# Reshaping a nanobody against a Kurthia YopX domain protein

A phenylalanine sits in a loop just beyond a pair of helical leucines, marking a binding site on a YopX protein domain-containing protein from Kurthia. Here a nanobody against that site was altered one mutant at a time. All structures and binding changes were computed, and none was measured at the bench.

Target sequence: MFKIEFIEEGISIRKIILKNLKTCTEEICFDHTMLLSFRNFRFMEIGETYCCKLFLSGKVTADGETYRFNRYVSIGTQHFCEIVNFKGDIYYIEDFHMKNHCKFIRFHVERKDLIQVGEIIHPILSE

Starting nanobody: QVQLQESGGGLVQPGGSLRLSCAASGLIFSKVIASWYRQAPGKERELVATTGRSGSTTQYADSVKGRFTISRDNAKNTVSLQMNSLKPEDTAVYYCNLTSYYLIDLTYYWGQGTQVTVSS

A model of the two together, with the target as the first chain:
């Protein structure tokens, strides 16, 4: 569950600040759904709480943060690895980053993006 | 270099029809999402219709459902908007948008816009 703390509006991209209510982590992420589909994340309001899934763009590097592999998961028509940091924050990465039998990954995050809010899945993932 | 050429706008009486067309070059057309947007004076640009890469999935604004039809021809690299039963409220500049993507990394390509005016 995430509380929406801030929304910076934009035509094509919105910057969203979320607070994870379980771990107290503040997240800076982006909403790319506004121009793609009528079924998008525009319904989010500051001060409201939603179940959110965050995708991490970046790369596997030795100097990255450490995450534990939890499971493979499908979101829409795409496959991801669900990973968890030491605080219990849950994130999603492209499935090709994990080798079979790997429990941990060192990952350098470049950007965070919303891929699901409540029942609404990012429209690009339903193509 | 990606180029989009819009055509088909103009002046039409209420109840009339227009067909907008957007021709694309410089990209792999079968791999983009194609959409039509419009912007009336003093209003925000709004999504009118969108179609997935294959053309089998289409979505429309409530205000145009049943009147407008989006279609695409991947062999000719075109997306079209058939606009029937036009109303004065449809008056706007109409923009073609093509969206290239890898997962959620998106690149938007916009046309120059074509004016549609519905007036008696």

Numbering runs sequentially along each chain and follows no antibody scheme. At the start, the nanobody's framework and CDR2 met the target's Leu35, Ser37 and Phe38, while CDR3 reached across Leu36, Phe55 and Ile124. Each mutant was built on and compared with the baseline, the best design up to that point.

## 1. T99S

T99S, in CDR3, came out far behind in the prediction. Thr99 had rested against the target's Leu36, whereas the serine mutant could not be placed reliably. Serine keeps the hydroxyl but lacks the methyl group, which suggests that this small nonpolar branch mattered.

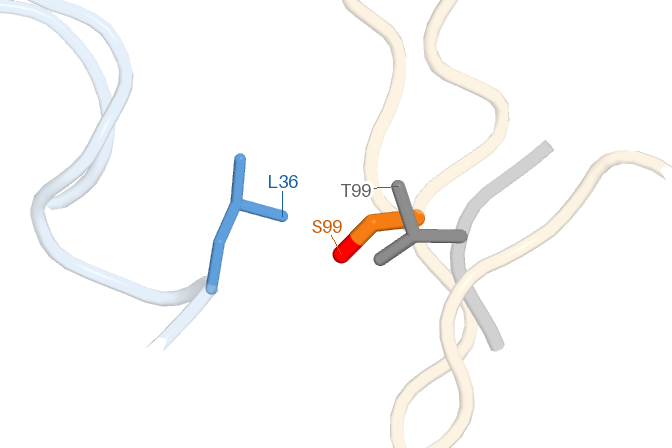
T99S beside the target's Leu36, with the old side chain gray, the new one orange and target residues blue. Only one of the repeated predictions is pictured each time, with dashes for its possible hydrogen bonds; the text counts only contacts that most of the models share.

## 2. I104F

With I104F in CDR3, predicted affinity rose. Ile104 had lain against the target's Phe55, Asp113, Ile115, His122 and Ile124. Phenylalanine kept these partners, reached Leu125 and made a backbone hydrogen bond to Arg111, although the binder's Leu103 lost the target's Phe80. The broader ring probably filled this largely hydrophobic patch better. This mutant became the baseline.

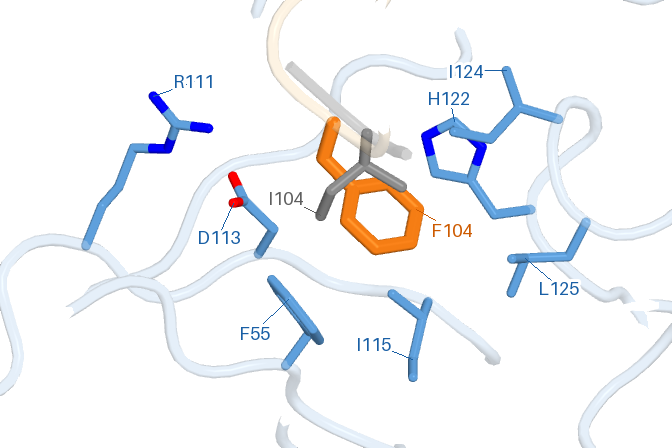
I104F among the target's Phe55, Arg111, Asp113, Ile115, His122, Ile124 and Leu125.

## 3. Y102A

Y102A, also in CDR3, was predicted to weaken binding sharply. Tyr102 had hydrogen-bonded to the target's Glu94, and with alanine no dependable complex emerged. Truncation removed both the hydroxyl and the ring, so it could not separate the lost bond from an effect on loop shape.

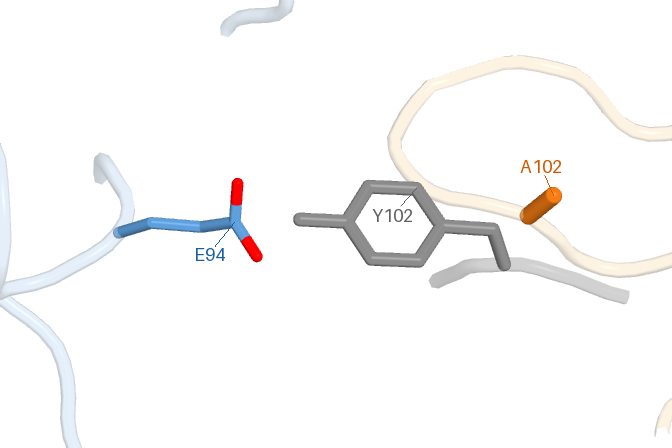
Y102A near the target's Glu94.

## 4. T99V and F104L

Together, T99V and F104L left predicted affinity about level, and the baseline stayed. Valine, shaped like threonine, still touched the target's Leu36. Leu104 retained most of the ring's partners but lost Ile124 and Leu125, and the binder's Gln59 lost a hydrogen bond to the target's Phe38 backbone. Both changes may have been mild, or they may have offset each other.

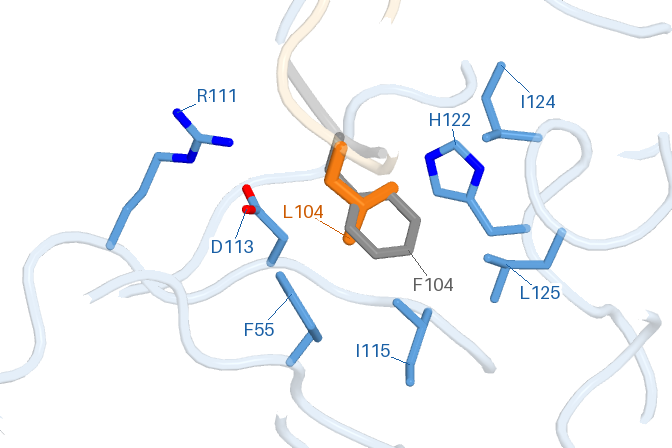
F104L with the target's Phe55, Ile115, His122, Ile124 and Leu125.

## 5. Y101W, Y102W, L103Q and Y108T

The mutant combining Y101W, Y102W, L103Q and Y108T scored below the baseline. The nanobody shifted, and Trp101 spread from the target's Ile124 onto Phe55, Ile115 and Leu125, while the binder's Phe104 lost Asp113, Ile115 and His122. Trp102 and Thr108 found no lasting partners, and Gln103 only grazed the target's Phe96. The tryptophan at 101 may have competed with Phe104 for one patch.

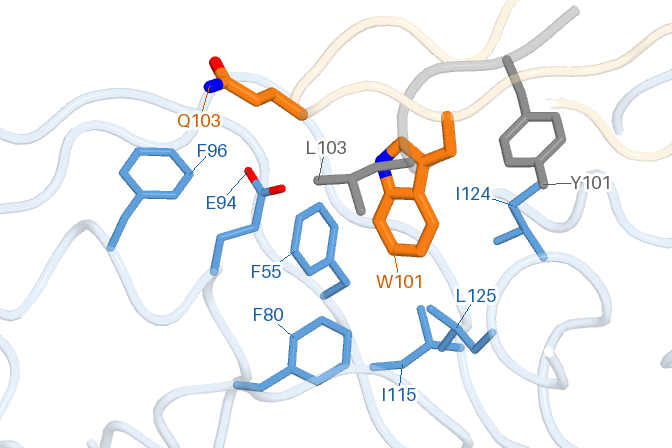
Y101W and L103Q near the target's Phe55, Glu94, Phe96, Ile115 and Ile124.

## 6. F104Y, D105K, L106W and Y108S

Predicted affinity fell steeply with F104Y, D105K, L106W and Y108S. No convincing binding mode remained. Lysine replaced the aspartate that had paired with the target's Arg111, inviting repulsion. Tryptophan added bulk where Leu106 had met the target's His32 and Leu36, serine removed a ring from beside Leu35, and Tyr104 brought a hydroxyl to a greasy patch. Any of these could have contributed.

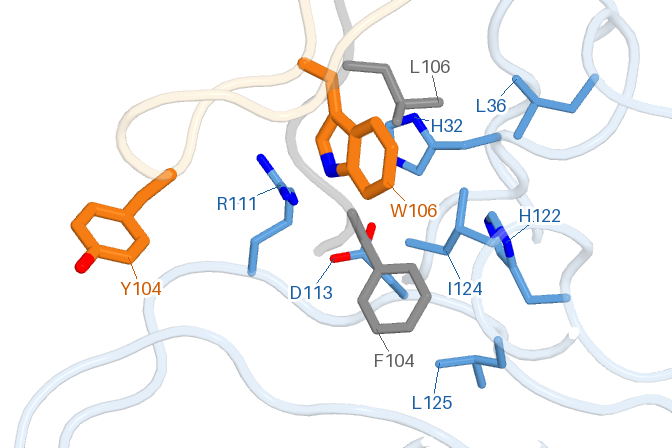
F104Y and L106W laid onto the earlier design's pose, near the target's His32, Leu36, His122 and Ile124.

## 7. I33T, Y101W, L103I and F104V

I33T in CDR1, joined by Y101W, L103I and F104V, scored far below the baseline. The complex became too uncertain to read. Ile33 had only brushed the target, while Phe104 had covered the patch around its Phe55. Shrinking that ring to valine was a plausible cause, though not an isolated one.

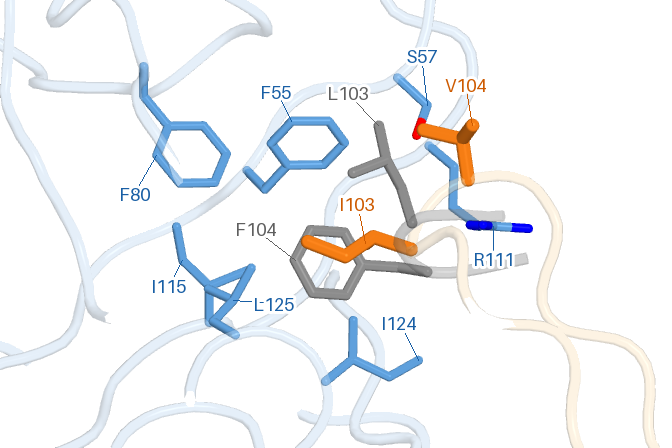
F104V and L103I near the target's Phe55, Phe80, Ile115 and Ile124.

## 8. T50I and Y108L

T50I in CDR2 and Y108L in CDR3 were together predicted to strengthen binding. Thr50 had scarcely reached the target's Leu36, but isoleucine nestled against both Leu36 and Phe38. Leu108 kept tyrosine's contacts with the target's Ser12 and Leu35, without its hydrogen bond to the His32 backbone.

Elsewhere, the binder's Asp105 lost its salt bridge to Arg111, and its Leu47 and Thr99 loosened from Ser37 and Leu36, respectively. Better hydrophobic packing may have outweighed these losses. Both changes entered the baseline.

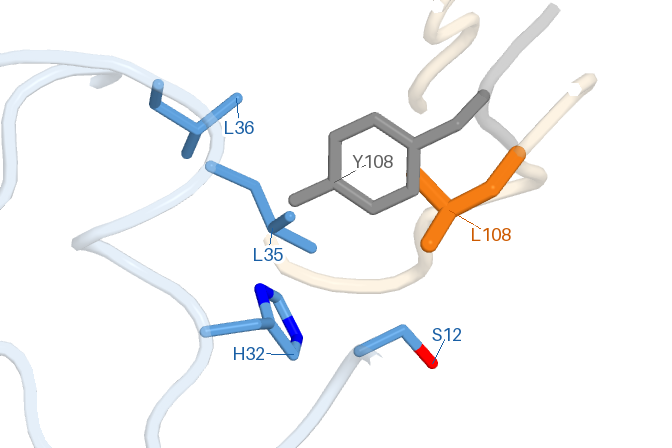
Y108L beside the target's Ser12, His32, Leu35 and Leu36.

## 9. I50F, Q59I, L103F and F104I

A mutant carrying I50F, Q59I, L103F and F104I came out far behind in the prediction. It had no trustworthy placement. Isoleucine at 59, in CDR2, could not reproduce glutamine's side-chain hydrogen bonding near the target's Ser37 and Phe38. The new rings at 50 and 103 may also have crowded their surroundings, and position 104 reverted to its less favored starting residue.

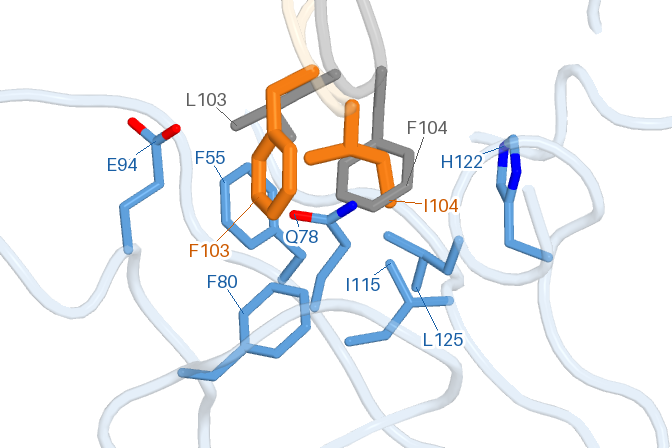
F104I and L103F near the target's Phe55, Phe80, Glu94 and Ile115.

## 10. T57S, Y101F, Y102D and D105E

T57S in CDR2, with Y101F, Y102D and D105E, scored about even with the baseline and was not kept. Phe101 still lay against the target's Ile124, while Ser57 and Glu105 gave up only glancing contacts. Asp102 lost the hydrogen bond to the target's Glu94. That bond therefore seemed dispensable here, leaving the large effect of Y102A unexplained by contacts.

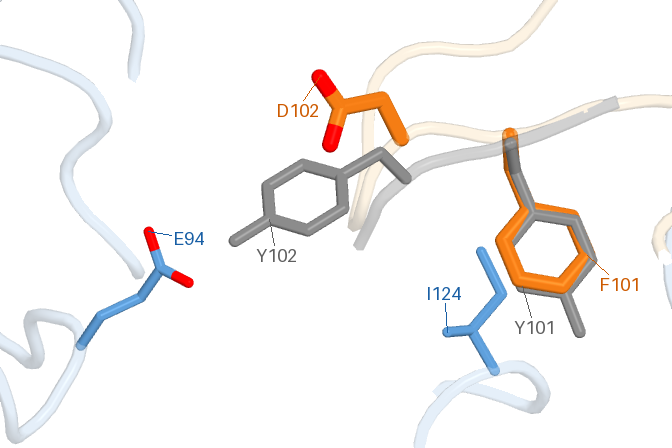
Y101F and Y102D with the target's Glu94 and Ile124.

## 11. Y101E, L103V, L106R and L108I

Y101E, L103V, L106R and L108I brought a large fall in predicted affinity. Arg106 formed a salt bridge with the target's Asp113, but abandoned Leu36 and came close to the like-charged Arg111. Glu101 stayed on the target's Ile124 and Ile108 on Leu35, while Val103 and Tyr102 weakened their hold on Glu94. Placing charges along a hydrophobic surface may have cost more than the salt bridge returned.

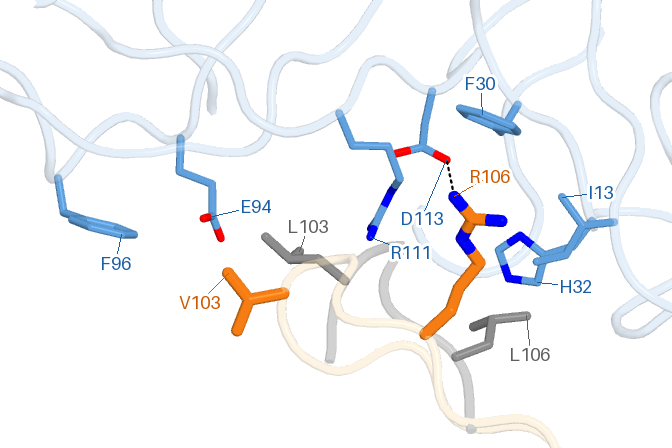
L106R and L103V near the target's His32, Glu94, Arg111 and Asp113.

## 12. T99N

T99N was predicted to weaken binding greatly. Thr99 now only skimmed the target's Leu36, yet asparagine left the complex without a reliable model. Since serine had also fared poorly and valine had been tolerated, this position probably needed a small side chain branched at the beta carbon, perhaps partly to support the base of CDR3.

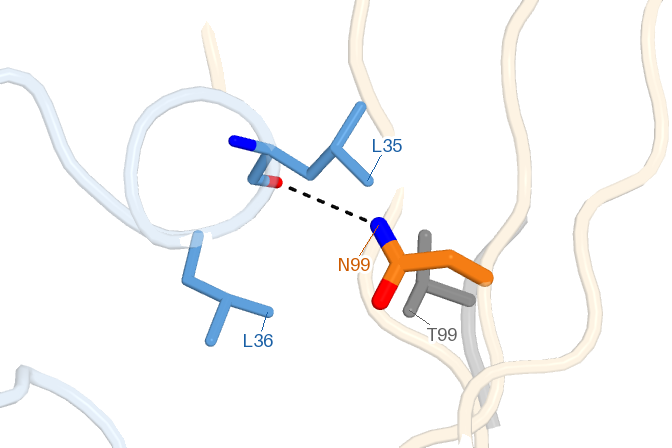
T99N beside the target's Leu35 and Leu36.

## 13. Q59V

Q59V alone scored far below the baseline. Gln59 had lain along the target's Ser37 and Phe38, hydrogen-bonding to the serine and to the phenylalanine's backbone. With valine, the arrangement could no longer be modelled with confidence. A short nonpolar side chain apparently lacked the reach and polar groups this loop required, which might also account for mutant 9.

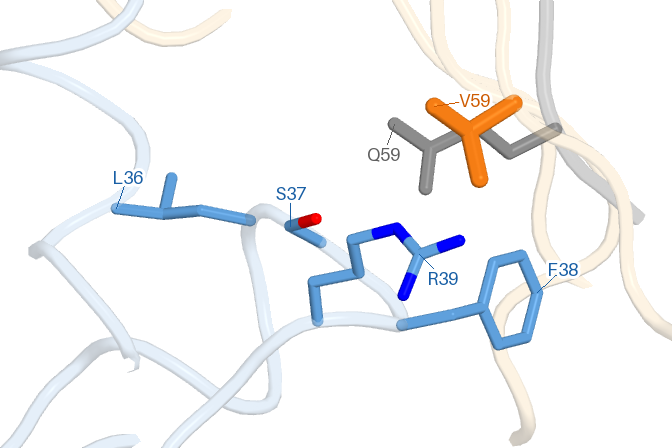
Q59V beside the target's Leu36, Ser37, Phe38 and Arg39.

## 14. R53K, T99V, S100E and Y101N

R53K in CDR2, with T99V, S100E and Y101N, came out ahead in the prediction. Val99 restored packing on the target's Leu36, Asn101 kept contact with Ile124, and the binder's Phe104 regained Ile124. Lys53 lightly touched the target's Glu127, while Glu100, like the serine before it, had no steady partner. Closer hydrophobic contact offered a likely explanation, though no single change could be credited. All four joined the baseline.

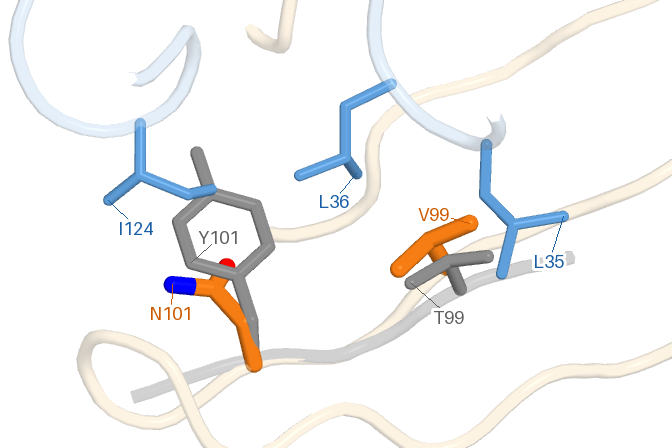
Y101N and T99V with the target's Leu35, Leu36 and Ile124.

## 15. I50R

With I50R, predicted affinity fell a long way. Arginine gained a salt bridge to the target's Glu127 and a hydrogen bond to the Leu36 backbone, but lost isoleucine's contact with Phe38. The binder's Phe104 also slipped off Ile124. Despite some new framework contacts, burying a charge here probably cost too much, and the baseline stood.

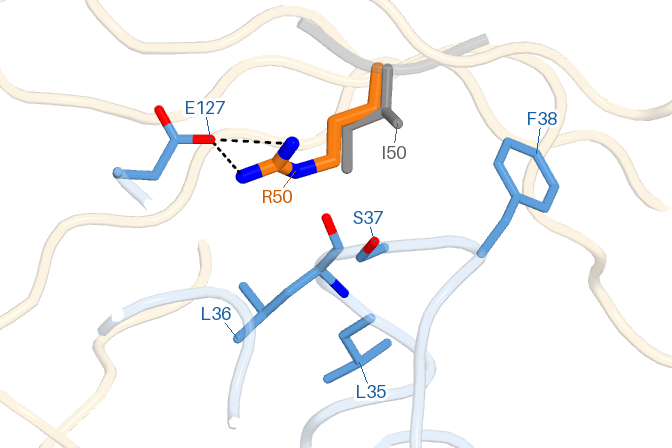
I50R among the target's Leu35, Leu36, Ser37, Phe38 and Glu127.

## What the target wants from a binder

Mutant 14 was the best design overall, carrying T50I, R53K, T99V, S100E, Y101N, I104F and Y108L. It scored far above the starting nanobody, although its predicted interface was only moderately confident.

Final nanobody: QVQLQESGGGLVQPGGSLRLSCAASGLIFSKVIASWYRQAPGKERELVAITGKSGSTTQYADSVKGRFTISRDNAKNTVSLQMNSLKPEDTAVYYCNLVENYLFDLTLYWGQGTQVTVSS

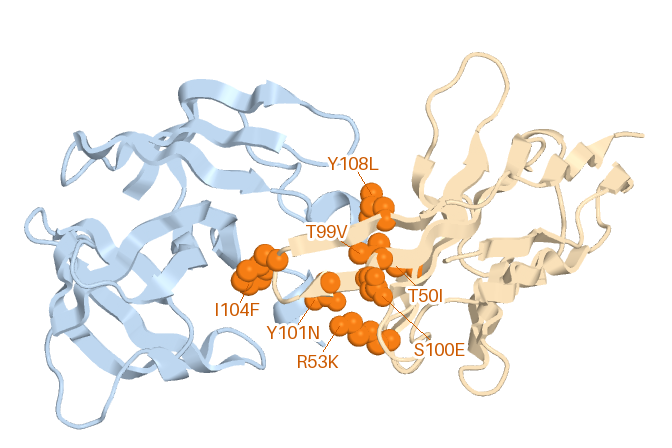
The final complex, with the target pale blue, the binder pale orange and side chains that differ from the start as orange spheres.

The predictions favor covering two hydrophobic areas. The target's Leu35, Leu36 and Phe38 suit aliphatic side chains, supplied by the binder's Leu47, Ile50, Val99, Leu106 and Leu108. The patch around the target's Phe55, Ile115, Ile124 and Leu125 suits phenylalanine at binder position 104, with Leu103 alongside. Among polar contacts, the clearest preference is for the binder's Gln59, hydrogen-bonded to the target's Ser37 and the Phe38 backbone. Binder position 101 appears more permissive.

The predictions argue against serine or asparagine at binder position 99, alanine at 102 and valine at 59. They also disfavor arginine at 50, and possibly at 106, where new salt bridges came at the expense of hydrophobic packing.